Substitutions in a minibinder against the Mini-circle protein

The target is the Mini-circle protein from the Terrabacteria group: MSDFPDGTADELELHLRWLAFLRGAVLRKAAGITDEQSRWRPDGKLLPLIGLVNHLTNVERRWIDGGMLGGPAGKSEDEYTPGPELTIDAACTAYRERAAVTDAAVRELHDLTTPCRWGDNTDLRFVLLHLINETARHAGHADAVRELLDGTTGE

The starting binder has 88 residues: SEELERRIRRLVARNRELIAAARREYARTGDADERFRELDRAAEEHFRRLRALASDGEGRERVDRERQFTLMLIDDGPGFDAAASRAQ

The binder lays its third helix across a partly aromatic site. Its Phe69 and Met72 rest against target Trp63 and Trp118, while its Asp76 forms a salt bridge with target Arg62 and hydrogen bonds with target Trp63 and His130. The loop after this helix reaches target Tyr80. All structures and effects on binding here are computed predictions, not measurements. Each mutant is built on the current lead, initially the starting binder, and compared with it.

1. Would you expect Ala82Ser, at a loop position with no steady target contact, to loosen the binder's hold? No, the predicted hold is about the same, and the lead stays. The mutant cannot be placed reliably on the target, so the serine's contacts are unknown.

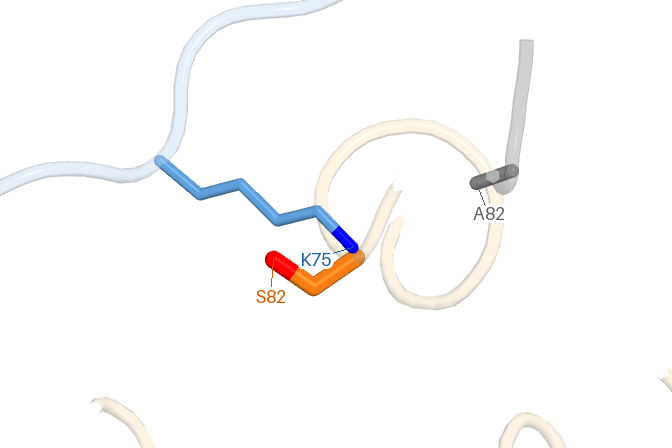
Ala82Ser is overlaid on the earlier pose near target Lys75, with the old side chain gray, the new one orange and the target blue. Only one of the repeated predictions is pictured each time, with dashes for its possible hydrogen bonds; the description keeps to bonds found in a majority of the models.

2. Binder Glu66 touches target Gly119 and hydrogen-bonds to the backbone of target Asp120, while the backbone of binder Gly77 bonds to target Tyr80. How would a mutant carrying Glu66Gln and Gly77Asp fare? Likely worse than the current lead. Its pose is uncertain, and this pair alone cannot show which substitution is responsible.

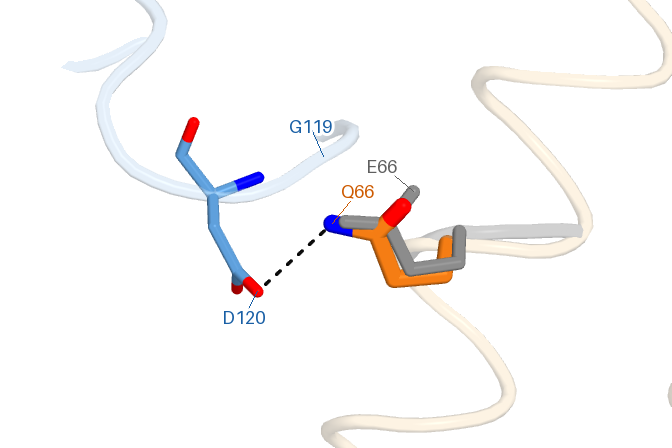
Glu66Gln is shown with target Gly119 and Asp120.

3. If Arg86His replaces a loop arginine that has no lasting contact with the target, does binding go down? No, predicted binding holds steady, and the lead is unchanged. Histidine finds no partner either, which probably explains the indifference.

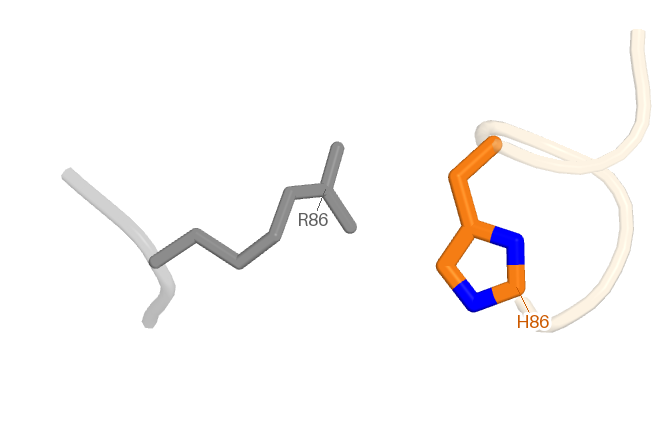
Arg86His is shown with the old binder overlaid on the new pose and no target residue close enough to draw.

4. Do Gly77Leu and Arg86Tyr, replacing the glycine bonded to target Tyr80 and that unengaged arginine, strengthen the hold? No, modelled binding gets weaker, and both are dropped. No dependable pose emerges. Leucine may crowd the end of the helix, but the two effects cannot be separated.

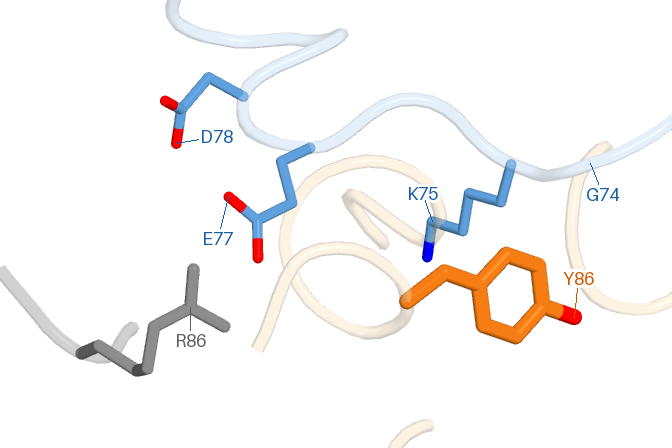
Arg86Tyr is overlaid on the earlier pose beside target Gly74, Lys75, Glu77 and Asp78.

5. Binder Asp75 lies against target Lys75 and makes a backbone hydrogen bond to target Tyr80. Would you expect Asp75Tyr to loosen the hold? No, it is predicted to tighten it, and this mutant becomes the current lead. The tyrosine rests on target Arg62 and Lys75, and its backbone bond moves to that lysine. Binder Asp81 gains a bond to the backbone of target Glu79, while binder Glu66 loses its bond to target Asp120. An aromatic ring plausibly suits the long arginine and lysine side chains by covering more of them.

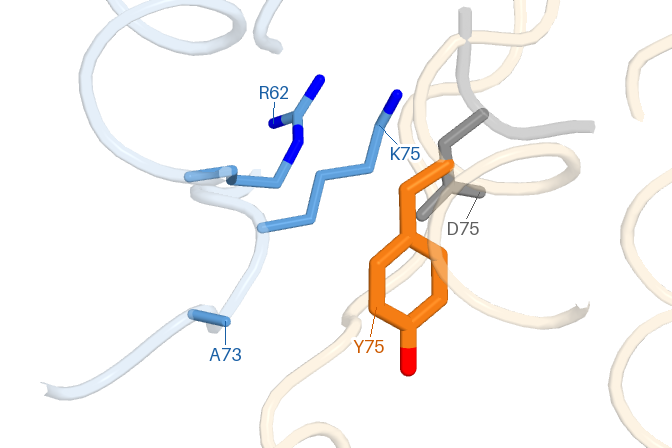
Asp75Tyr is shown with target Arg62, Ala73 and Lys75.

6. Binder Arg28, in the first helix, has no steady partner, whereas binder Asp76 engages target Val59, Arg62, Trp63 and His130, close to the like charge of target Glu134. Were the binder to carry Arg28His and Asp76Glu, how would it fare? Likely worse than the current lead. His28 stays unengaged, and Glu76 keeps the aspartate's partners but presses on target Glu134 as the binder shifts. The longer acid may fit this pocket poorly, though it is not tested alone.

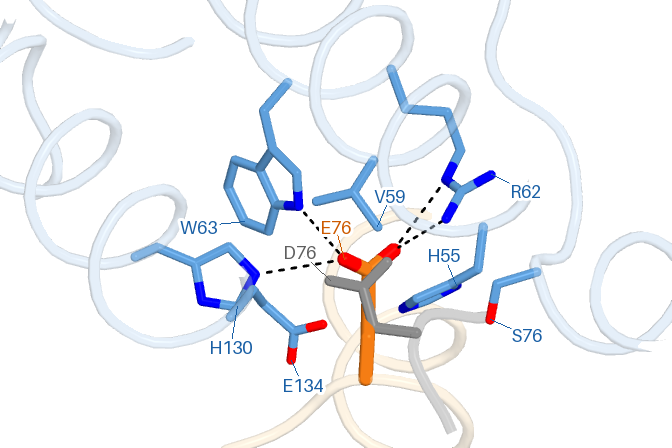
Asp76Glu is shown among target residues including Val59, Arg62, Trp63, His130 and Glu134.

7. Binder Met72 touches target Arg62, Trp63, Ala73 and Trp118. With Met72Ala, does binding go down? No, computed binding stays about level, and the lead is retained. Alanine reaches only the two tryptophans, but the binder shifts and trades contacts, its Tyr26 leaving target Leu47 and its Arg65 meeting target Arg117. The gains and losses may roughly cancel.

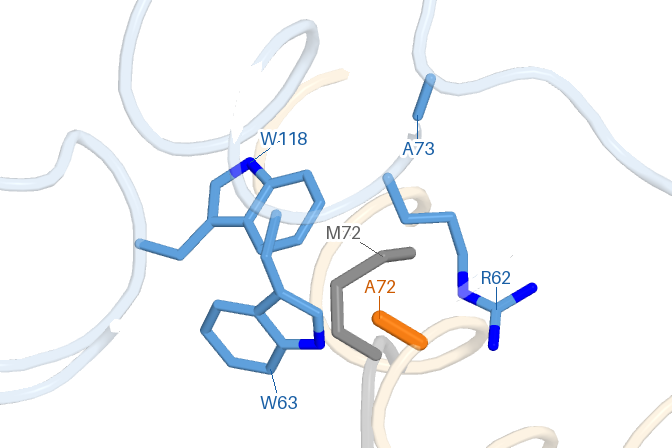
Met72Ala is shown with target Arg62, Trp63, Ala73 and Trp118.

8. Does Ala83Val, at a loop residue that only grazes target Lys75 and Glu77, strengthen the hold? No, predicted binding gets weaker, so alanine stays. A branched side chain might hinder the loop, but without a reliable pose the contacts offer no explanation.

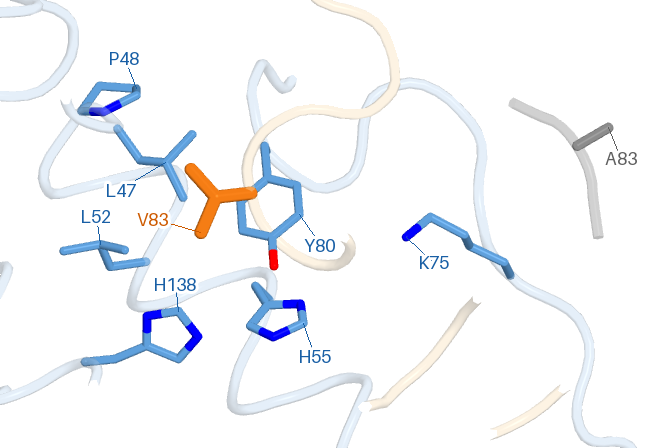
Ala83Val is overlaid on the earlier pose among target residues including Leu47, His55, Lys75 and Tyr80.

9. Binder Glu66 now sits against target Gly119, near the negative charge of target Asp120. Would you expect Glu66Gln alone to loosen the hold? No, the modelled hold tightens, and the substitution joins the lead. Glutamine keeps the glycine contact and hydrogen-bonds to target Asp120, which also gains a salt bridge with binder Arg62. Binder Arg65 adds contacts with target Cys116 and Arg117. Exchanging an acid for a similarly sized amide probably turns repulsion into attraction.

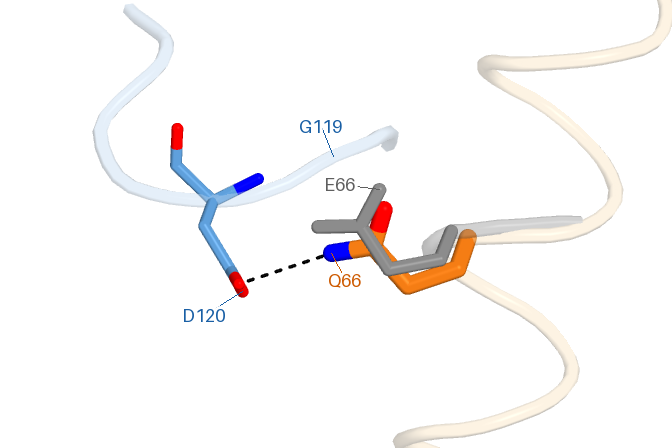
Glu66Gln is shown beside target Gly119 and Asp120.

10. Binder Gly77 still bonds through its backbone to target Tyr80. If Gly77Asp is introduced alone, does binding go down? Yes, predicted binding drops sharply. The aspartate finds no steady partner, the pose moves, and binder Arg65 loses hydrogen bonds to the target backbone at Cys116, Arg117 and Gly119. The turn out of the helix may need glycine's small size or flexibility, which would also fit both earlier mutants that replace it.

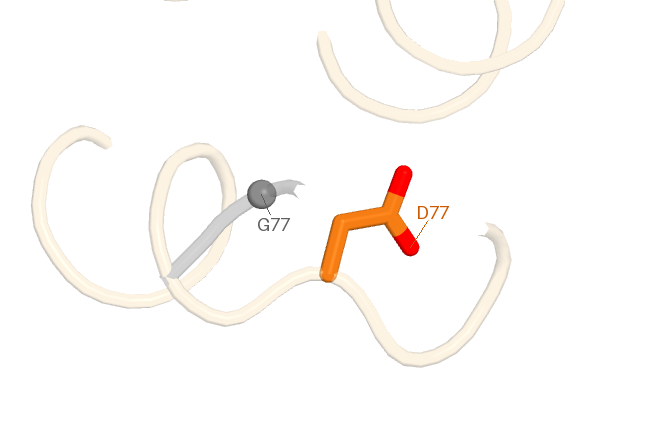
Gly77Asp is shown with no target residue near enough to draw.

11. Binder Asn15, in the first helix, makes no steady contact with the target. Does Asn15Ser strengthen the hold? No, computed binding weakens, and the lead stands. Serine is equally unengaged. Contacts change elsewhere, with binder Phe80 and Asp81 losing bonds to target Lys75 and Glu79 respectively, but nothing at position 15 explains why.

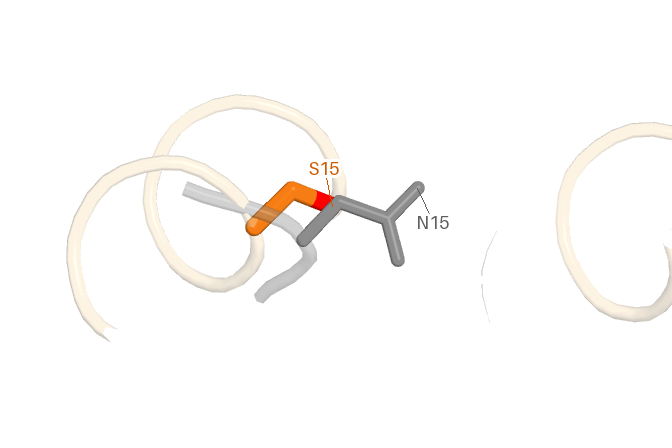
Asn15Ser is shown with no target residue in drawing range.

12. Would you expect Gly79Asn, at a loop glycine that just brushes target Leu47 and Tyr80, to loosen the hold? Yes, the predicted hold loosens. Asparagine settles against target Leu47 and His138, but the binder shifts, and its Tyr75 and Phe80 lose their backbone bonds to target Lys75. Making room for a side chain seems to cost more than the new contacts return.

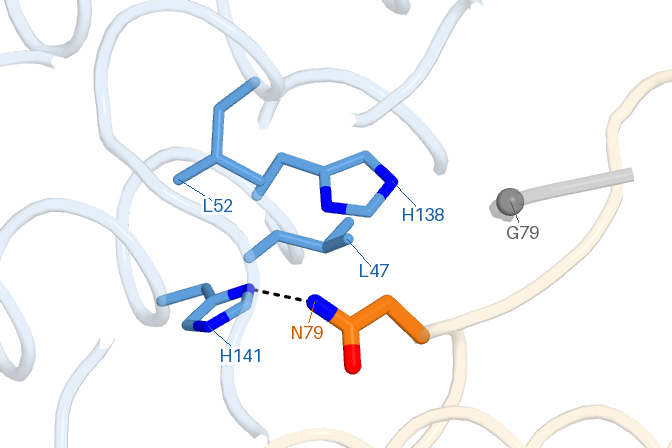
Gly79Asn is shown near target Leu47, Leu52, His138 and His141, with the old binder overlaid on the new pose.

13. Binder Met72 still touches target Arg62, Trp63, Ala73 and Trp118. Binder Asp81 hydrogen-bonds to target Glu79, Tyr80 and Thr81 and lies against target Asp78. How would a mutant with Met72Ala and Asp81Gly fare? Likely better than the current lead, and both are carried forward. Ala72 keeps the tryptophans, and Gly81 pairs its backbone with those of target Tyr80 and Thr81. Binder Arg37 gains salt bridges to target Glu77 and Asp78, as does binder Asp40 to target Lys75, although binder Tyr75, Gly77 and Phe80 lose backbone bonds. Since Met72Ala alone is neutral on an earlier lead, removing an acid beside this acidic target loop is a plausible reason, but Asp81Gly is not tested separately.

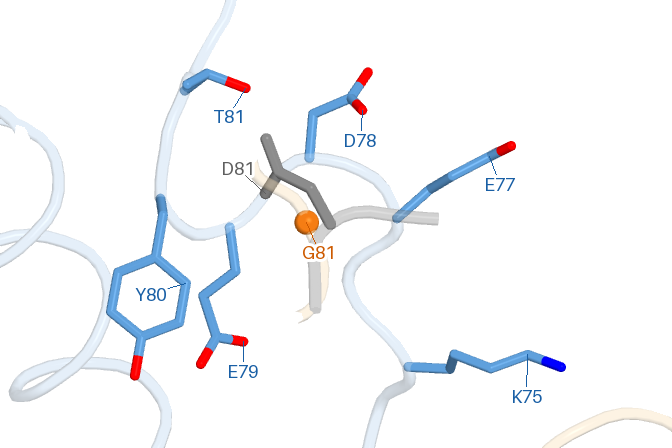
Asp81Gly is shown with target Lys75 and Glu77 through Thr81.

14. Binder Ala82 now lightly touches target Arg41, Leu47, Tyr80 and Thr81. If Ala82Ser is introduced here, does binding go down? No, predicted binding goes up, and the mutant becomes the lead. Serine makes the same faint contacts. Elsewhere, binder Gln68, Tyr75 and Phe80 gain hydrogen bonds to target Trp118, Arg62 and Lys75 respectively, while the salt bridges to target Glu77 and Lys75 disappear. The same substitution is neutral in the starting binder, so its benefit may be indirect and depend on the altered loop.

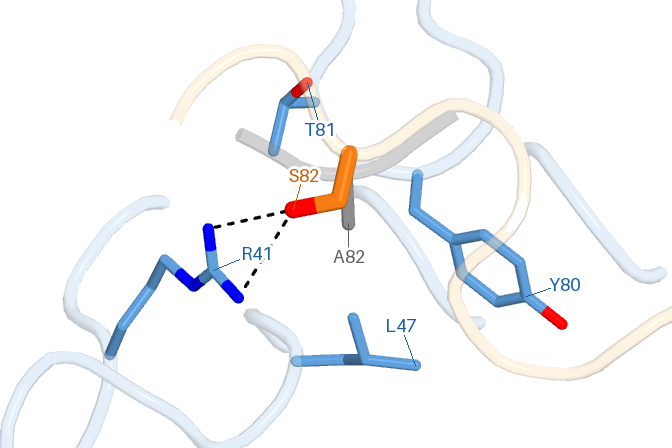
Ala82Ser is shown with target Arg41, Leu47, Tyr80 and Thr81.

15. Binder Tyr26, in the first helix, rests on target Leu47 and His141 and hydrogen-bonds to the histidine. Does Tyr26Leu strengthen the hold? No, modelled binding gets far weaker. Leucine holds neither partner, the pose shifts, and binder Phe80 lets go of target Lys75. Tyrosine's reach and hydroxyl probably provide an anchor that leucine cannot.

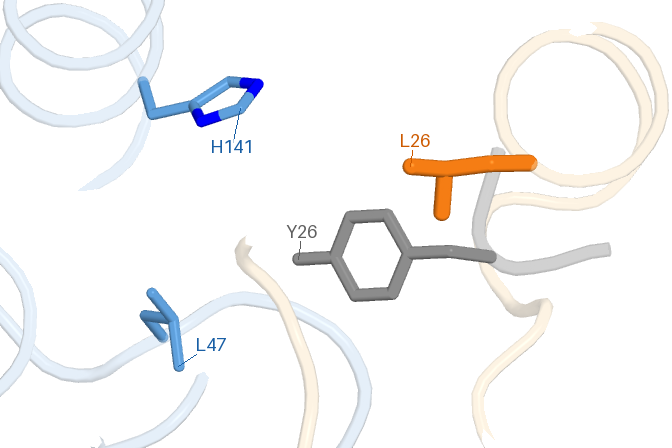
Tyr26Leu is shown with target Leu47 and His141.

16. Binder Gln68 lies against target Trp118 and hydrogen-bonds to it, while binder Arg86 skims target Asp78. Would you expect Gln68Tyr with Arg86Asn to loosen the hold? Yes, the predicted hold loosens greatly, and neither is kept. A bulky ring could disrupt the fit at the tryptophan, but the pose is uncertain and neither substitution is isolated.

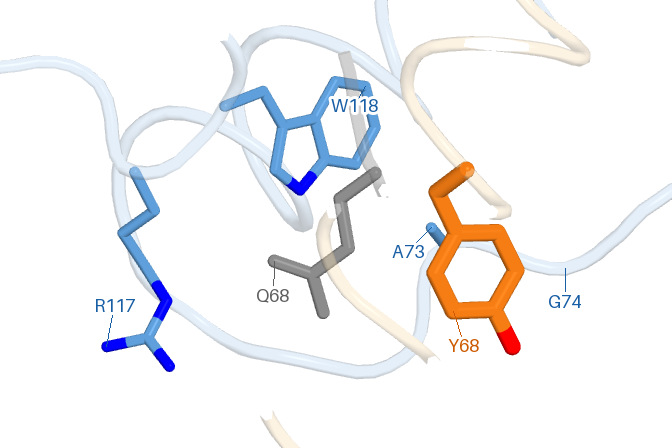
Gln68Tyr is shown with target Ala73, Gly74, Arg117 and Trp118.

The best design is mutant 14, which carries Glu66Gln, Met72Ala, Asp75Tyr, Asp81Gly and Ala82Ser. Its interface is confidently modelled, and it is predicted to bind far better than the starting binder.

Its sequence is: SEELERRIRRLVARNRELIAAARREYARTGDADERFRELDRAAEEHFRRLRALASDGEGRERVDRQRQFTLALIYDGPGFGSAASRAQ

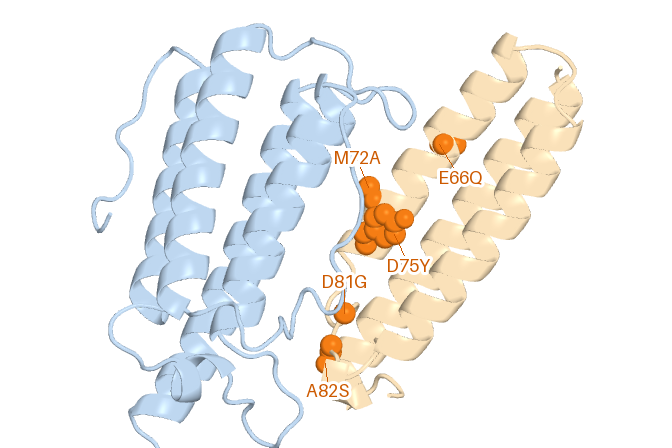
The whole final complex is shown with the target pale blue, the binder pale orange and the side chains that differ from the start as orange spheres.

What does this target want from a binder? The predictions favor a helix that covers target Trp63 and Trp118 with nonpolar side chains, here binder Phe69, Ala72 and Leu73, with alanine sufficient at 72. Around that patch they favor well-matched polar partners: binder Gln68 for target Trp118, binder Gln66 and Arg62 for target Asp120, and the short acid of binder Asp76 for target Arg62, Trp63 and His130. Binder Arg65 adds a backbone bond to target Gly119. Tyrosines suit binder position 26, against target Leu47 and His141, and position 75, against target Arg62 and Lys75.

In the binder's loop, the predictions favor small residues: glycine at 77, 79 and 81, serine at 82 in that setting, and alanine at 83. They argue against adding bulk at 77, 79 or 83, giving up the tyrosine at 26, and placing acids beside target Asp120 or, less certainly, target Asp78.